Scientist: An arginine on the target's last helix stands out at this site, with its charged tip and long, greasy stem. The target is acyl-CoA-binding protein from Pseudomonas: MRDDLEARFLETQNRLSQLRTGPPVEKRILLWMLCSQATCGDYSDEKVDSQVIKDRSRHEVESWAAGWRELKGVPRDAAKHLYLRLADTIRG

The starting design is a 68-residue minibinder: SEAERQAEIRRQIRLAEFRTSHLKVLIELFEAFEREHGEFAEIARERAAKARRWIAALRRKIRERRAQ

Colleague: The structures and changes in binding we discuss are all predicted, not measured. Each mutant carries one substitution in the binder and is compared with the template, the best design so far.

Scientist: Is H37Q predicted to strengthen or weaken binding?

Colleague: Neither; predicted binding stays about the same. His37, in the binder's loop, rests against target His81. Glutamine gives up that contact, while binder Phe40 gains one with target Asp77.

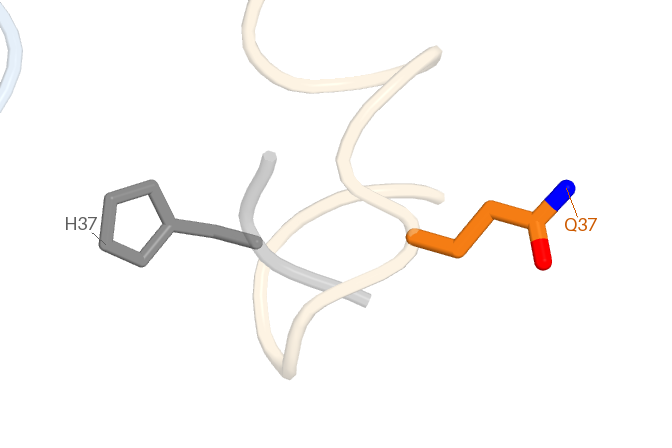
H37Q with the old binder overlaid on the new pose; close-ups show old side chains in gray, new ones in orange and target residues in blue, though none is near enough here. Each close-up shows one of several predicted models, with close polar atoms joined by dashes; the description keeps to bonds found in a majority of the models.

Scientist: Does F18W weaken or strengthen the association?

Colleague: It is predicted to do neither. On the binder's first helix, tryptophan meets the same target residues as phenylalanine: Val25, Ile29, His59 and Ser63. The larger ring finds no new partner.

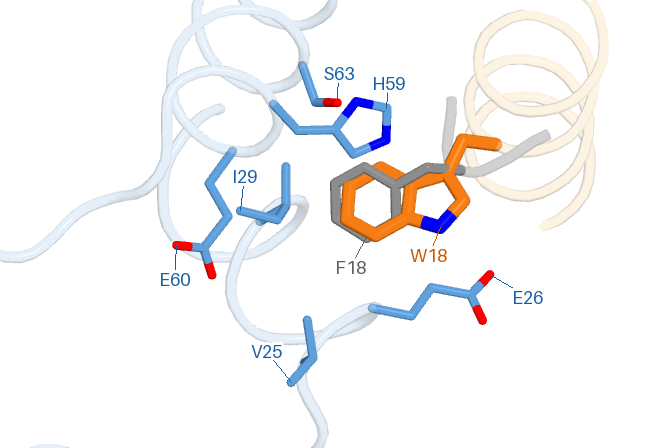
F18W among target Val25, Ile29, His59 and Ser63.

Scientist: What consequence does F18Y have for binding?

Colleague: Essentially none is expected. Tyrosine keeps only the contact with target His59, while binder His22 picks up target Ile29. This suggests that the ring's other contacts are dispensable or compensated.

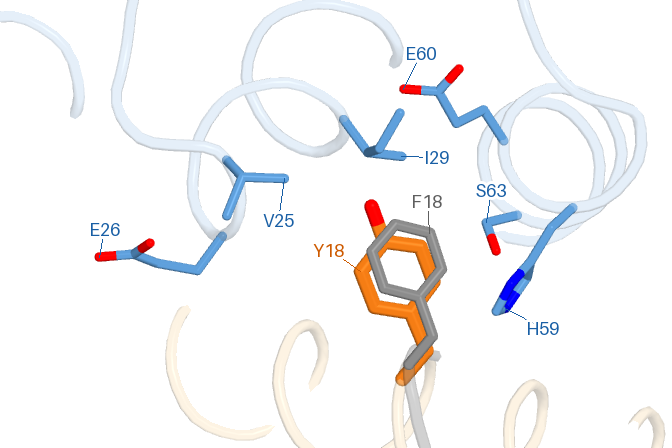
F18Y with target Val25, Ile29, His59 and Ser63.

Scientist: Where does L29I stand relative to the template?

Colleague: Behind it in predicted binding. Both side chains reach from the first helix to target Arg85 and Leu86, so the contacts don't explain the loss. Isoleucine branches next to the backbone, which may suit this helical position less well.

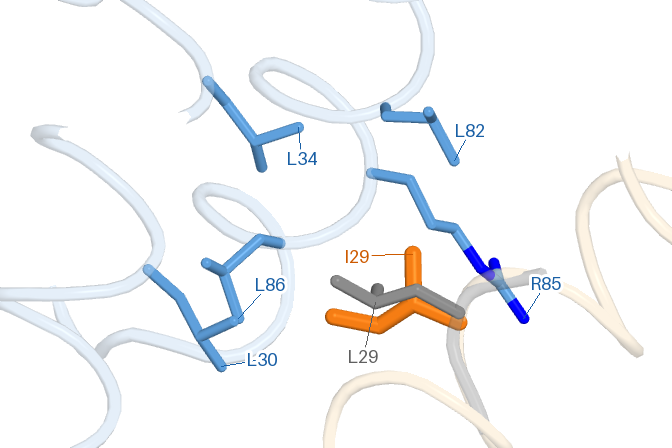
L29I with target Leu82, Arg85 and Leu86.

Scientist: Does A51I tend to improve or spoil binding?

Colleague: Neither, by the prediction. This second-helix position has no lasting target contact with either side chain. Elsewhere, binder His22, Lys50 and Trp54 engage target Ile29, Glu70 and Ala66 respectively, without evident benefit.

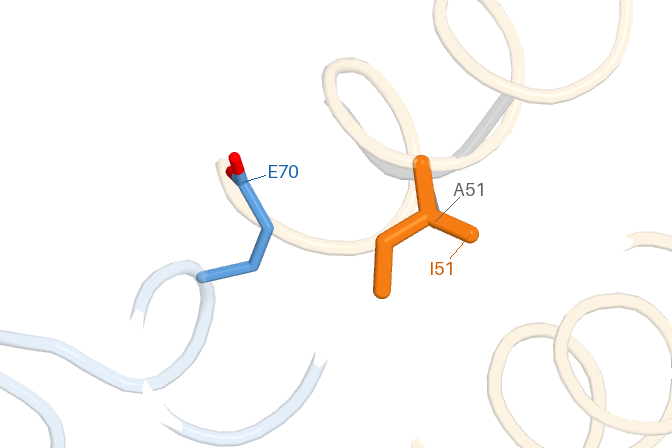
A51I with target Glu70.

Scientist: Is K50A predicted to strengthen or weaken binding?

Colleague: Predicted binding stays about level. Lys50, on the binder's second helix, has no steady partner, and alanine only grazes target Glu70. Among other shifts, binder Trp54 gains a hydrogen bond to that glutamate, while binder Arg47 loses one to the backbone of target Lys72.

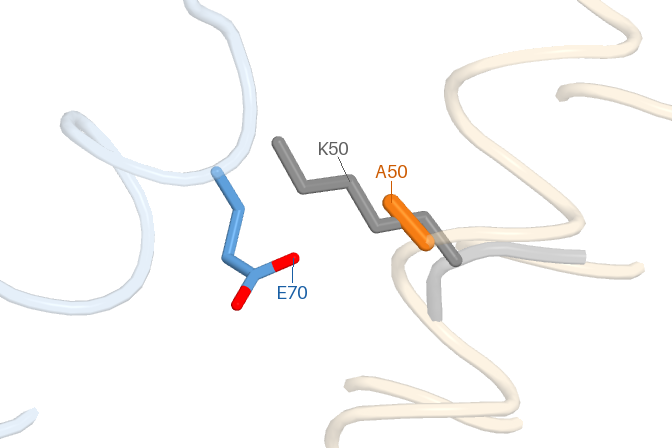
K50A with target Glu70.

Scientist: Does E36Y weaken or strengthen the association?

Colleague: It weakens the modelled association. Glu36, at the end of the binder's first helix, forms a salt bridge with target Arg85. Tyrosine lies against the arginine but cannot pair with its charge, which probably accounts for the loss. Binder Phe30 also parts from target Leu71.

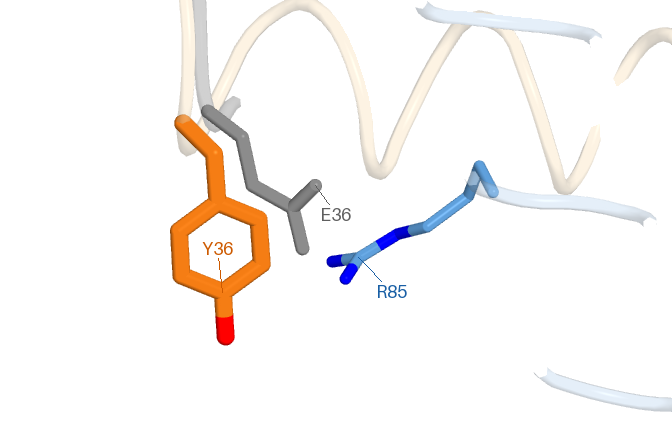
E36Y beside target Arg85.

Scientist: What does K50R do to binding?

Colleague: Computed binding hardly changes. Unlike lysine, arginine makes a hydrogen bond to the backbone of target Glu70, and binder Trp54 also bonds to that residue. However, binder Arg47 loses touch with target Val74.

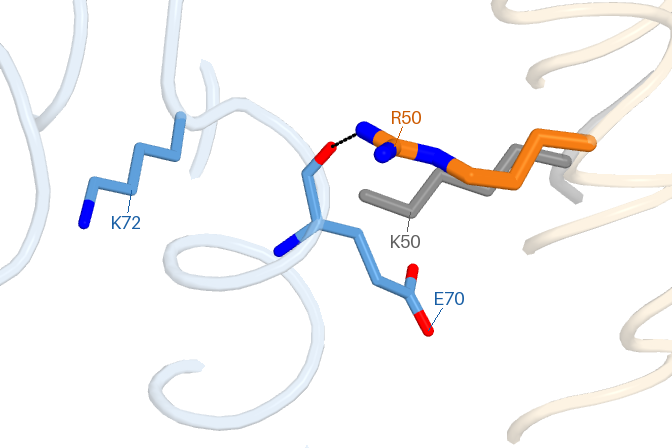
K50R with target Glu70 and Lys72.

Scientist: Where does H37E stand against the template?

Colleague: Level with it in the prediction. Like glutamine, glutamate lets go of target His81. Binder Phe40 now reaches both that histidine and target Asp77, perhaps making up the difference.

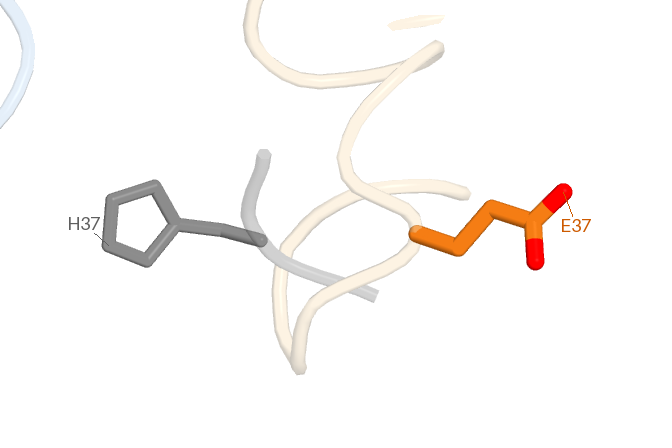
H37E with the old binder overlaid on the new pose and no target residue near enough to draw.

Scientist: Does W54R tend to improve or spoil binding?

Colleague: It improves predicted binding, and this mutant becomes the template. Trp54, on the binder's second helix, has no consistent target contact. Arginine lies along target Glu70 and forms a salt bridge with it, so charge pairing is the likely reason. Binder His22 also gains target Ile29, but that happens in neutral mutants too.

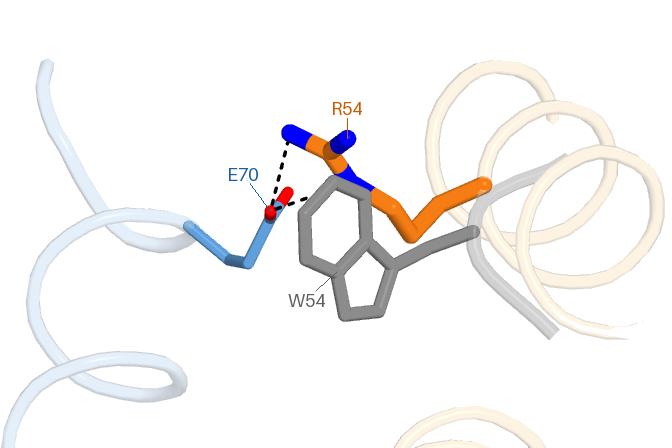
W54R beside target Glu70.

Scientist: Is F33L predicted to strengthen or weaken binding?

Colleague: It is predicted to strengthen it greatly, so F33L joins W54R in the template. On the first helix, leucine keeps phenylalanine's contacts with target His81 and Leu82 but drops Ala78. In the binder's loop, His37 gains a hydrogen bond to target His81, and Phe40 reaches target Asp77 and His81. The smaller side chain may let the loop settle more snugly.

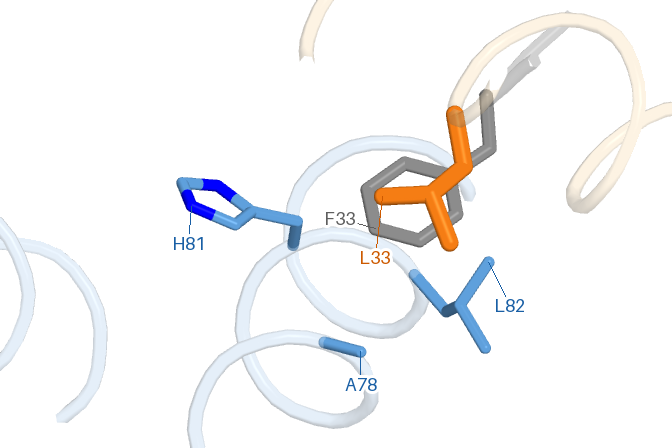
F33L among target Ala78, His81 and Leu82.

Scientist: Does I43L weaken or strengthen the association?

Colleague: Neither, as modelled. In this template, Ile43 on the binder's second helix touches target Pro75, and the similarly greasy leucine does likewise. Binder Arg47 slips off target Val74 at no apparent cost.

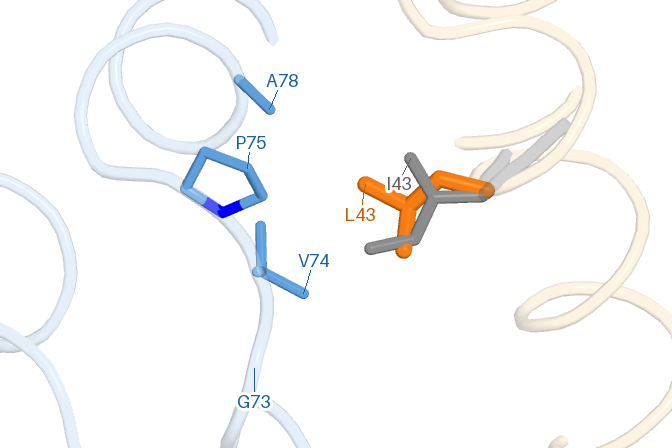
I43L with target Gly73, Val74, Pro75 and Ala78.

Scientist: What consequence does L33P have?

Colleague: Predicted binding becomes far weaker, so leucine stays. Proline loses the contacts with target His81 and Leu82. It also lacks the backbone hydrogen that a helix uses for bonding, and may distort this stretch. Consistent with that, binder Phe30 leaves target Val74, and binder Ala32 leaves target Arg85.

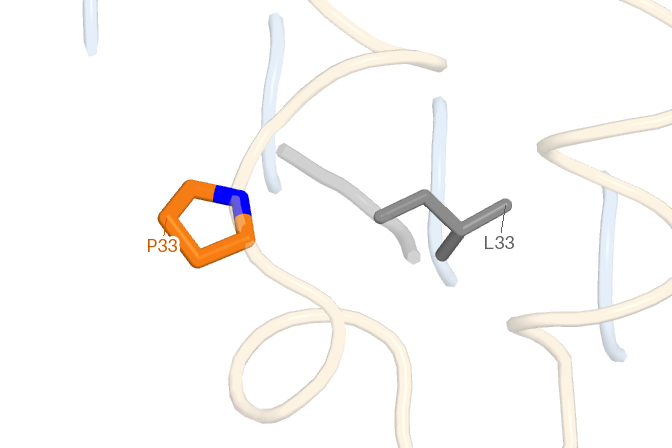
L33P with the old binder overlaid on the new pose and no target residue near enough to draw.

Scientist: Where does H37T stand relative to the template?

Colleague: About even in predicted binding. Threonine merely brushes target His81 and loses histidine's hydrogen bond, while binder Glu39 gains a salt bridge with target Arg2. That hydrogen bond alone therefore seems unlikely to explain the benefit of F33L.

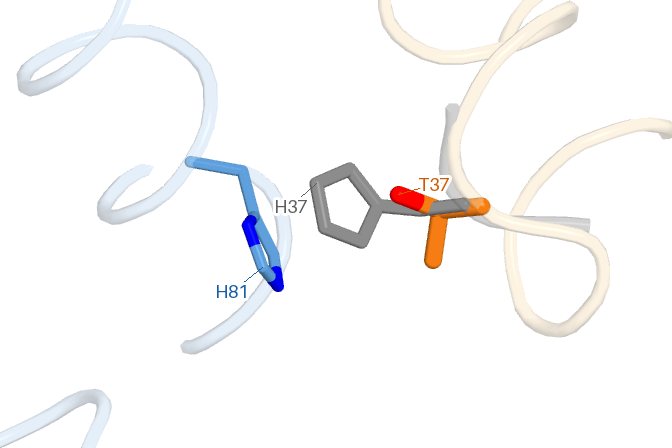
H37T with target His81.

Scientist: Does F18T tend to improve or spoil binding?

Colleague: It improves computed binding and is carried into the template. By now, binder Phe18 touches only target His59. Threonine keeps that contact and adds a hydrogen bond, although binder His22 loses target Glu26. A hydroxyl close to the backbone may suit the histidine better than tyrosine's distant one, though F18Y belongs to an earlier template.

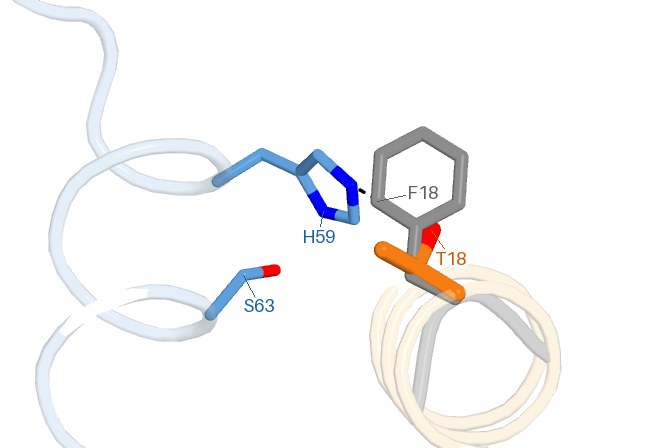
F18T with target His59 and Ser63.

Scientist: Is L29F predicted to strengthen or weaken binding?

Colleague: Neither; the prediction is about the same. Phenylalanine covers target Arg85 and Leu86 as leucine does. Taken with L29I, this suggests that the position tolerates bulk better than branching next to the backbone.

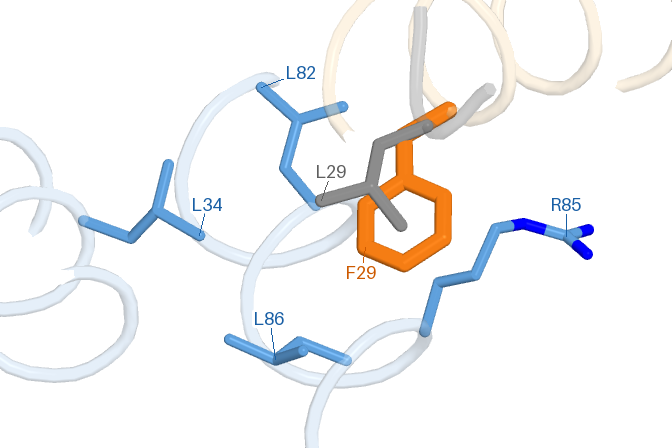
L29F among target Leu34, Leu82, Arg85 and Leu86.

Scientist: Does F40Y weaken or strengthen the association?

Colleague: It is expected to do neither. In the binder's loop, tyrosine retains target Pro75, Ala78 and His81 but loses Asp77, and its hydroxyl finds no bonding partner on the target. Binder Leu23 gains a contact with target Glu70.

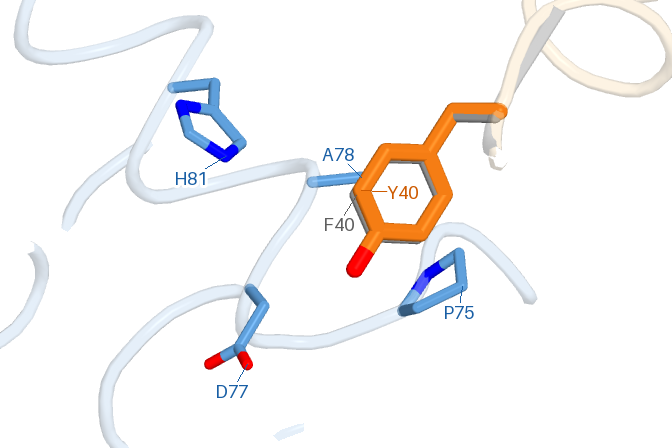
F40Y among target Pro75, Asp77, Ala78 and His81.

Scientist: Which design is best overall?

Colleague: F18T/F33L/W54R, which has a confidently modelled interface and is predicted to bind far better than the start: SEAERQAEIRRQIRLAETRTSHLKVLIELFEALEREHGEFAEIARERAAKARRRIAALRRKIRERRAQ

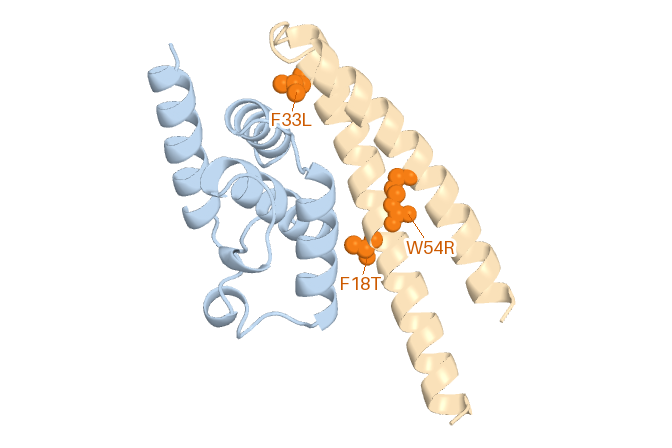
The final complex, with the target pale blue, the binder pale orange and the F18T/F33L/W54R side chains as orange spheres.

Scientist: So what does this target want from a binder?

Colleague: The predictions favor a nonpolar helical face with polar partners around it. Binder position 33 does best with leucine against target His81 and Leu82, and position 29 takes leucine or phenylalanine against target Arg85 and Leu86. Binder Val25, Leu26 and Phe30 extend that face, though no mutant tests them.

Around it, they favor binder Glu36 paired with target Arg85, binder Arg54 paired with target Glu70, and binder Thr18 hydrogen-bonded to target His59. Binder positions 37, 40, 43, 50 and 51 accept the substitutions tried without gaining from them, so an extra contact does not guarantee a better design. The predictions argue against isoleucine at 29, trading the acid at 36 for tyrosine, and a bulky phenylalanine or, above all, a proline at 33.